Client: Which surface of the target does this nanobody cover?

Consultant: A largely hydrophobic patch of helices, edged with charged residues, on an HTH arsR-type domain-containing protein from Paracoccaceae. All structures here are models, and all binding effects are predictions from scoring them, not measurements.

Client: The target sequence is: MKPSKTQERNAAFFNALSHRRRQMLCEILLKQGSNGLPYGALLYKSGLKTATLAHHLRFMDQGGILKRKQKGRETWISVDIAHLRNASIEFTQSVATV

The starting nanobody is: QVQLQESGGGLVQAGGSLRLSCAASGSLDGAIFQGWYRQAPGKLRELVAAIIVRRLIDYADSVKGRFTISRDNAKNTVYLQMNSLKAEDTAVYYCNALKMTSGGLALYWGQGTQVTVSS

The two are predicted to dock like this:
């Protein structure tokens, strides 16, 4: 039996948050509010090497928790706050009613 | 293994305040979600307040402006400050935490603490 698309999205979401560095990246971006940070500023604040940051951002993208917006010549990265909130709460609420 | 214990419940008059505590007996490093729920008689357990990835805070509409969730990392404790209490806030209050462990995603619940708001 193959997992449903909902099960696959939930697995990717929780996988994106199940690493200390990805939670750190979430916290850094959440401190900036809805605007987030340009890529270079995130690299500097994270203290990660470029390849390591790119690796973790791919997992976070797959989990649906990032937004990217072009502002001039820079790409700004922020947390999709609505998705982070809704996915976390809907999962936890569904098990709370059992 | 993490165990959660609520305290601070009791009887209070409408308009009054209570502070609930949720003490953890193990590491919650890396917890994705820490929250407070409540369940009134004959009703489903409902979310009251949550901290997501230790930073994003969310409240049920019915408690916004009256309740505040906070965390004390040194004491490994999450609090719910409840002000301007109303009769409809009467319920058993539970805390929980969702954490990824080496064995997978783990959800922990406390035993609950009764809050009763009299008119």

Numbering runs sequentially along each chain, not by an antibody scheme. How does the first trial, R54L in the binder's CDR2, fare?

Consultant: It ranks lower than the start, which remains the incumbent, our best design so far. Arg54 rests against target Glu27, whereas leucine hardly reaches it. A long, positive side chain probably suits that acidic neighbour better.

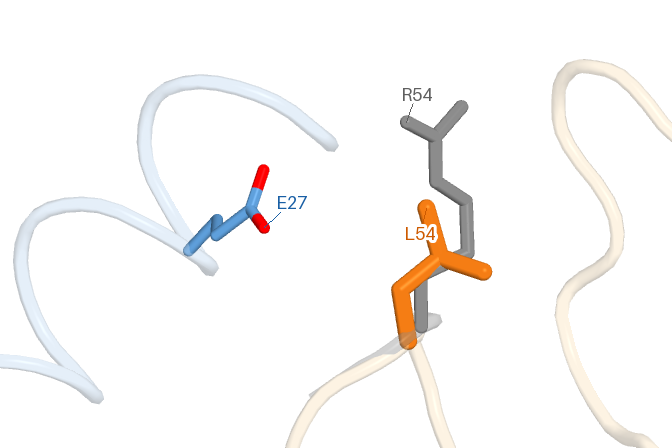
R54L beside target Glu27, with the old side chain gray, the new one orange and target residues blue. Throughout, dashed lines are the polar contacts of just the one model drawn; a bond that most other predictions lack is treated as absent in the text.

Client: What about D58T, also in CDR2?

Consultant: It is predicted to strengthen binding and is carried forward. Both residues lie against target Arg85 and Ile89, but threonine replaces the salt bridge to Arg85 with a hydrogen bond. Its methyl group may be a better neighbour for Ile89 than a carboxylate.

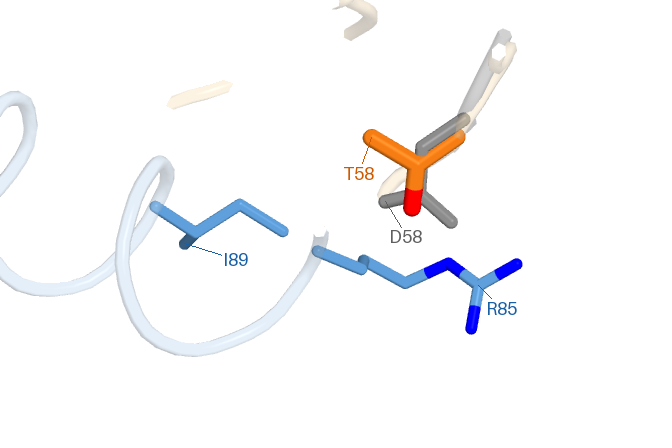
D58T with target Arg85 and Ile89.

Client: And I52D in the same loop?

Consultant: That is inferior to the new incumbent by the score. Ile52 sits against target Leu84, Arg85 and Ser88; with aspartate, the binder adopts a different pose and the residue meets target Ile81. The original site probably disfavors a buried charge.

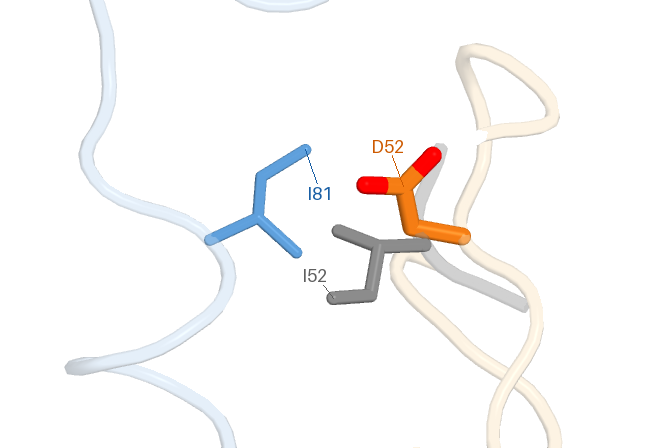
I52D with target Ile81, the old binder laid onto the new pose.

Client: What happens with V53M and T58M together in CDR2?

Consultant: The pair ranks far lower. Met53 adds target Gln23 and Leu30 to valine's contacts, while Met58 loses the hydrogen bond to target Arg85. Binder Arg54 and Leu56 also lose contacts, suggesting crowding, but neither edit can be blamed alone.

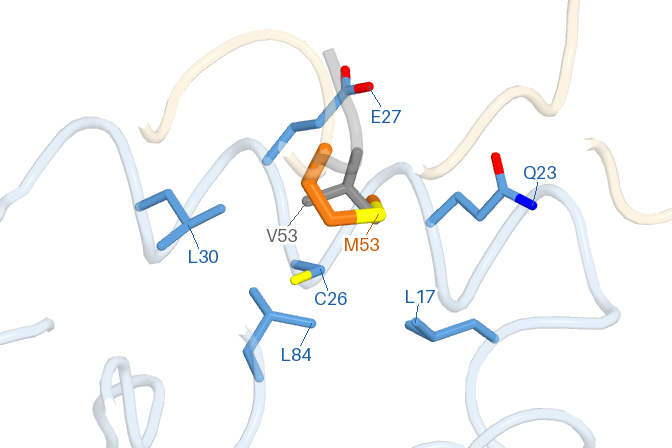
V53M among target Leu17, Gln23, Cys26, Leu30 and Leu84.

Client: How does I57G in CDR2 do?

Consultant: It is predicted to diminish binding. Ile57 only grazes target Arg85. Glycine gains a backbone hydrogen bond there, but binder Arg54 loses its packing against target Glu27. Glycine may make the loop too flexible.

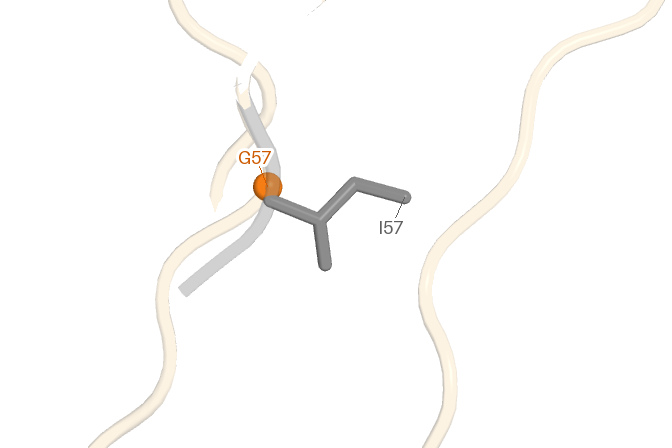
I57G, with no target residue close enough to draw.

Client: Suppose G30Y in CDR1 is paired with L56M in CDR2?

Consultant: The design ranks lower. Tyr30 keeps the backbone hydrogen bond to target Gln23 and leans on that residue and Arg20. Met56, however, loses target Ile81, and binder Thr58 loses its hydrogen bond. This trial cannot separate the edits.

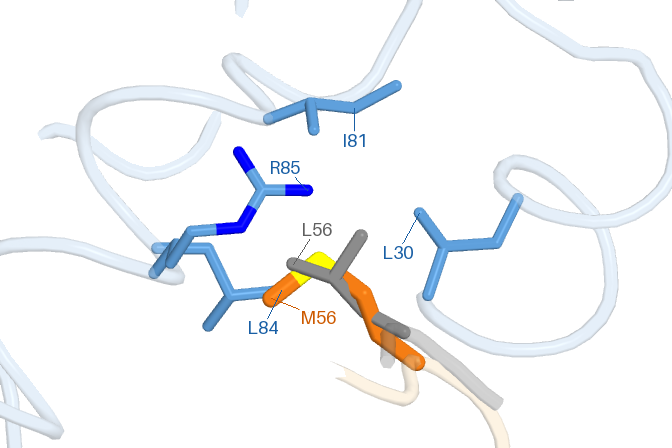
L56M with target Leu30, Ile81, Leu84 and Arg85.

Client: And F33Y in CDR1 with T58W in CDR2?

Consultant: By the score, that combination is inferior. Tyr33 keeps target Thr92 but loses Ser88. Trp58 still covers target Arg85 and Ile89, without threonine's hydrogen bond. Either loss could matter.

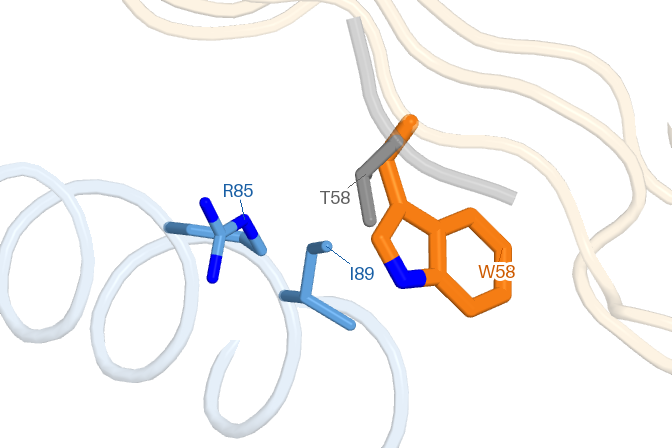
T58W with target Arg85 and Ile89.

Client: What of I52L in CDR2 with L107H in CDR3?

Consultant: Together they are predicted to weaken binding greatly. Leu52 retains isoleucine's partners, and His107 still meets target Val95. Some contacts change elsewhere, but they do not readily explain so large a drop. Altered branching, or a polar ring beside valine, might contribute.

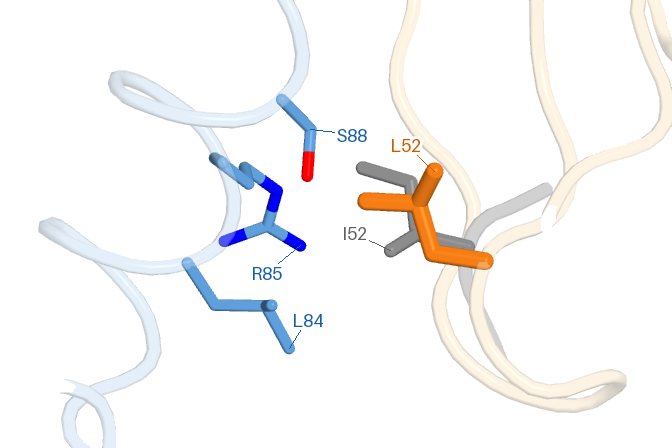
I52L with target Leu84, Arg85 and Ser88.

Client: How does G30E in CDR1 compare?

Consultant: It ranks about level, so the incumbent stays. Glu30 keeps the backbone bond to target Gln23 and adds a salt bridge to target Arg20. Binder Tyr37 and Thr58 lose hydrogen bonds, perhaps cancelling the gain.

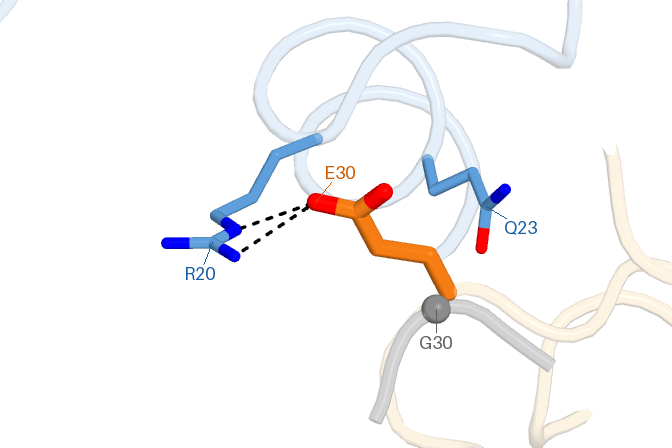
G30E with target Arg20 and Gln23.

Client: What does L56P do in CDR2?

Consultant: It ranks far lower. Leu56 nestles against target Ile81, Leu84 and Arg85, but the proline variant cannot be placed reliably, so its contacts are unknown. Proline's constrained backbone may distort the loop.

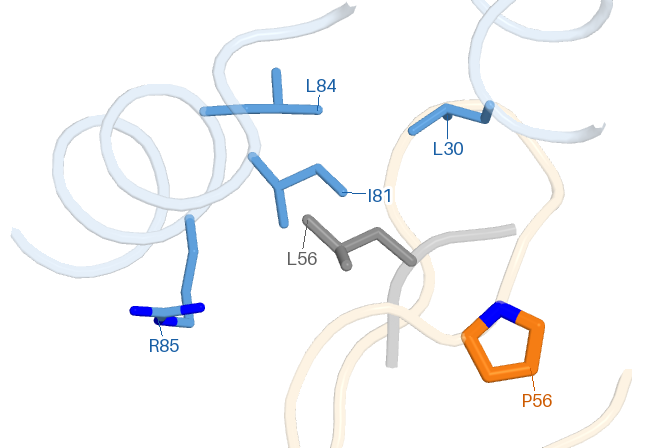
L56P with target Leu30, Ile81, Leu84 and Arg85.

Client: And M100F in CDR3?

Consultant: This edit is predicted to boost binding and joins D58T in the incumbent. Methionine lies along target Ser18, His19 and Arg20, while phenylalanine meets Phe14, Leu17 and Ser18. The ring plausibly benefits from these more hydrophobic partners, even though binder Gly30 loses its backbone bond to target Gln23.

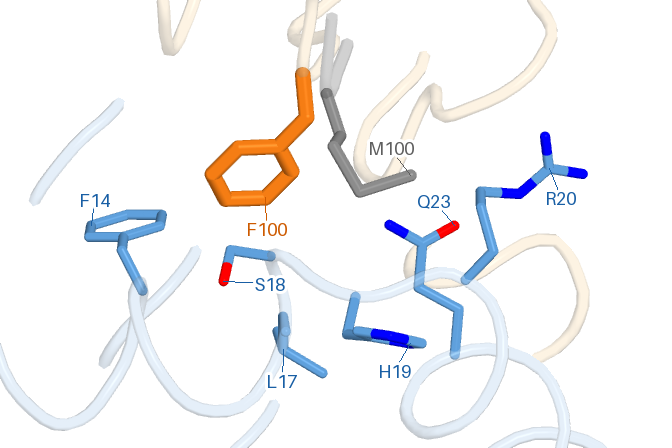
M100F among target Phe14, Leu17, Ser18, His19 and Arg20.

Client: What about L56M on its own?

Consultant: It ranks lower than the new incumbent. Met56 keeps leucine's partners this time and adds target Leu30, while binder Ile52 loses target Arg85. Leucine's branched shape may fit better than a flexible chain with more reach.

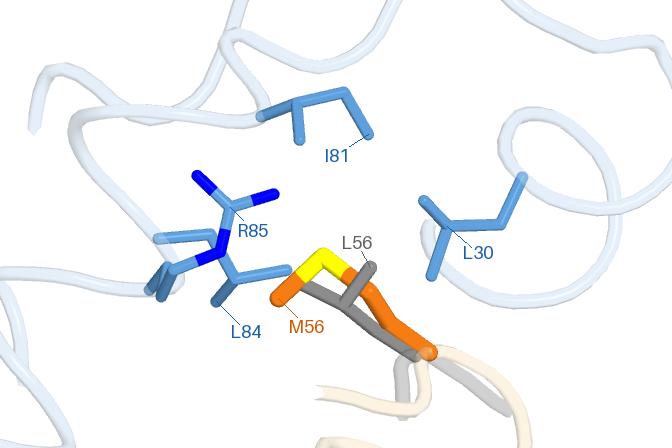
L56M beside target Leu30, Ile81, Leu84 and Arg85.

Client: How does T101S in CDR3 fare?

Consultant: Predicted binding is essentially unchanged, and the edit is not kept. Neither threonine nor serine touches the target consistently, which probably explains the indifference.

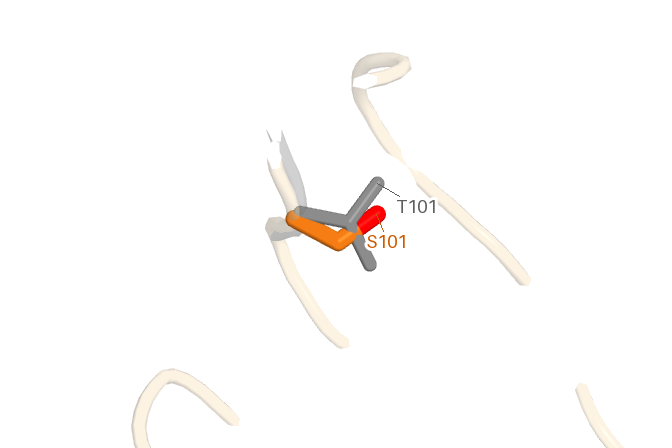
T101S, with no target residue close enough to draw.

Client: And I32R in CDR1?

Consultant: It is far inferior by the score. Ile32 contacts target Phe14, Leu17 and Gln23. Arginine hydrogen-bonds to Gln23 and the Leu17 backbone but gives up the hydrophobic packing, and binder Tyr37 loses target Thr92 and Ala96. The polar bonds apparently cannot compensate.

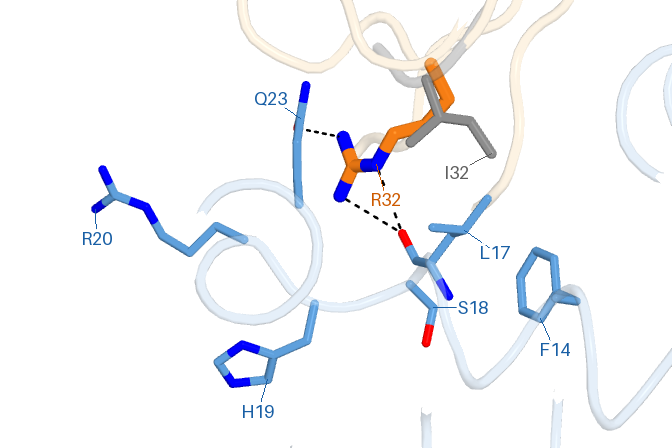
I32R near target Phe14, Leu17 and Gln23.

Client: What happens with L56E in CDR2?

Consultant: It is predicted to diminish binding sharply. Glu56 forms a salt bridge with target Arg85 and reaches Leu30, but loses Leu84. Placing a carboxylate among hydrophobic side chains likely costs more than the bridge returns.

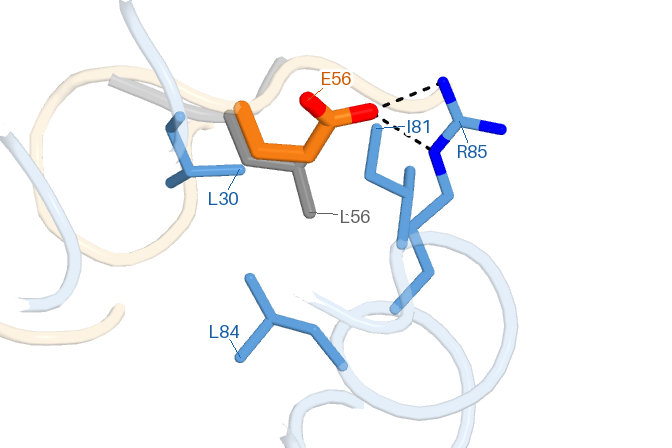
L56E with target Leu30, Ile81, Leu84 and Arg85.

Client: How about L98Y in CDR3?

Consultant: That ranks lower. Tyrosine keeps leucine's contacts with target Phe14 and Phe91 and hydrogen-bonds to the target's Ser88 backbone. Yet binder framework residues Tyr37, Leu44 and Leu47 lose interactions, so the larger ring may nudge the framework away.

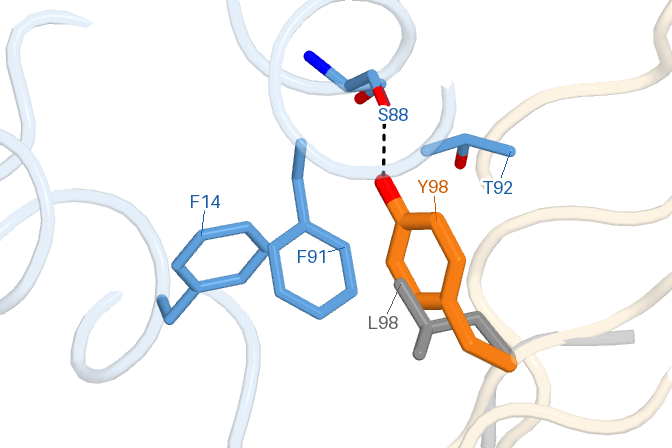
L98Y with target Phe14, Ser88, Phe91 and Thr92.

Client: And G30S in CDR1 with L56Y in CDR2?

Consultant: By the score, the pair is greatly inferior. The pose shifts: position 30 goes from brushing target Arg20 and Gln23 to brushing Glu27, and Tyr56 retains only target Ile81. Tyrosine may be too bulky here, though its effect is not isolated.

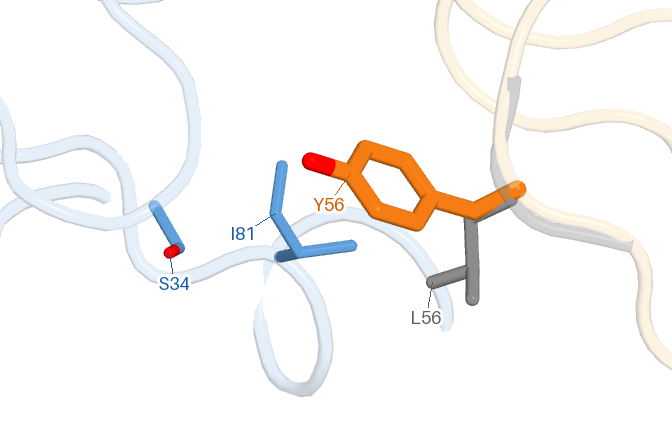
L56Y with target Ser34 and Ile81, the old binder laid onto the new pose.

Client: What about R55E in CDR2 with L105Y in CDR3?

Consultant: The pair is predicted to strengthen binding, and both edits are kept. Arg55 puts a positive charge against target Lys31; glutamate forms a salt bridge there instead, although it sits near the like-charged target Glu27. Tyr105 keeps target Phe14 and Phe91 and adds Val95. Either edit, or both, could account for the gain.

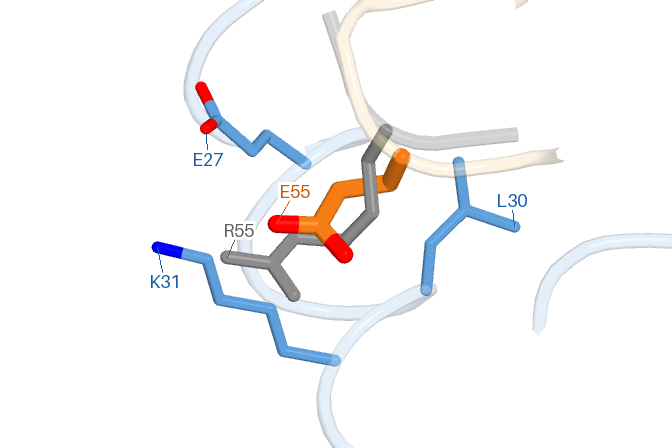
R55E with target Glu27, Leu30 and Lys31.

Client: Which design is best overall?

Consultant: The one carrying R55E, D58T, M100F and L105Y. It ranks far higher than the start, and its interface is predicted with confidence.

Its sequence is: QVQLQESGGGLVQAGGSLRLSCAASGSLDGAIFQGWYRQAPGKLRELVAAIIVRELITYADSVKGRFTISRDNAKNTVYLQMNSLKAEDTAVYYCNALKFTSGGYALYWGQGTQVTVSS

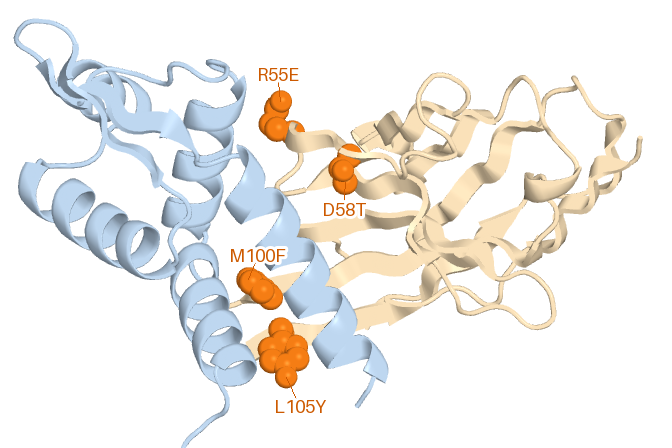
The final complex, with the target pale blue, the binder pale orange and the side chains changed from the start as orange spheres.

Client: So what does this target want from a binder?

Consultant: The predictions favor well-fitted hydrophobic side chains over two areas. In CDR2, binder Ile52, Val53 and Leu56 gather around target Leu84, with Leu56 also reaching target Leu30 and Ile81. Every design replacing that leucine ranks lower. In CDR3, binder Leu98 and the aromatic Phe100 and Tyr105 cover the area around target Phe14 and Phe91. Binder Ile32, Phe33 and Leu107 extend the nonpolar cover.

At the charged edge, the predictions favor a small hydrogen-bonding threonine at binder position 58, beside target Arg85. They also accommodate glutamate at 55, facing target Lys31, though that edit appears only alongside L105Y.

They argue against charges at binder positions 32, 52 and 56, proline at 56, glycine at 57, leucine at 54 and tyrosine at 98. Above all, they favor preserving hydrophobic packing over trading it for an extra hydrogen bond or salt bridge.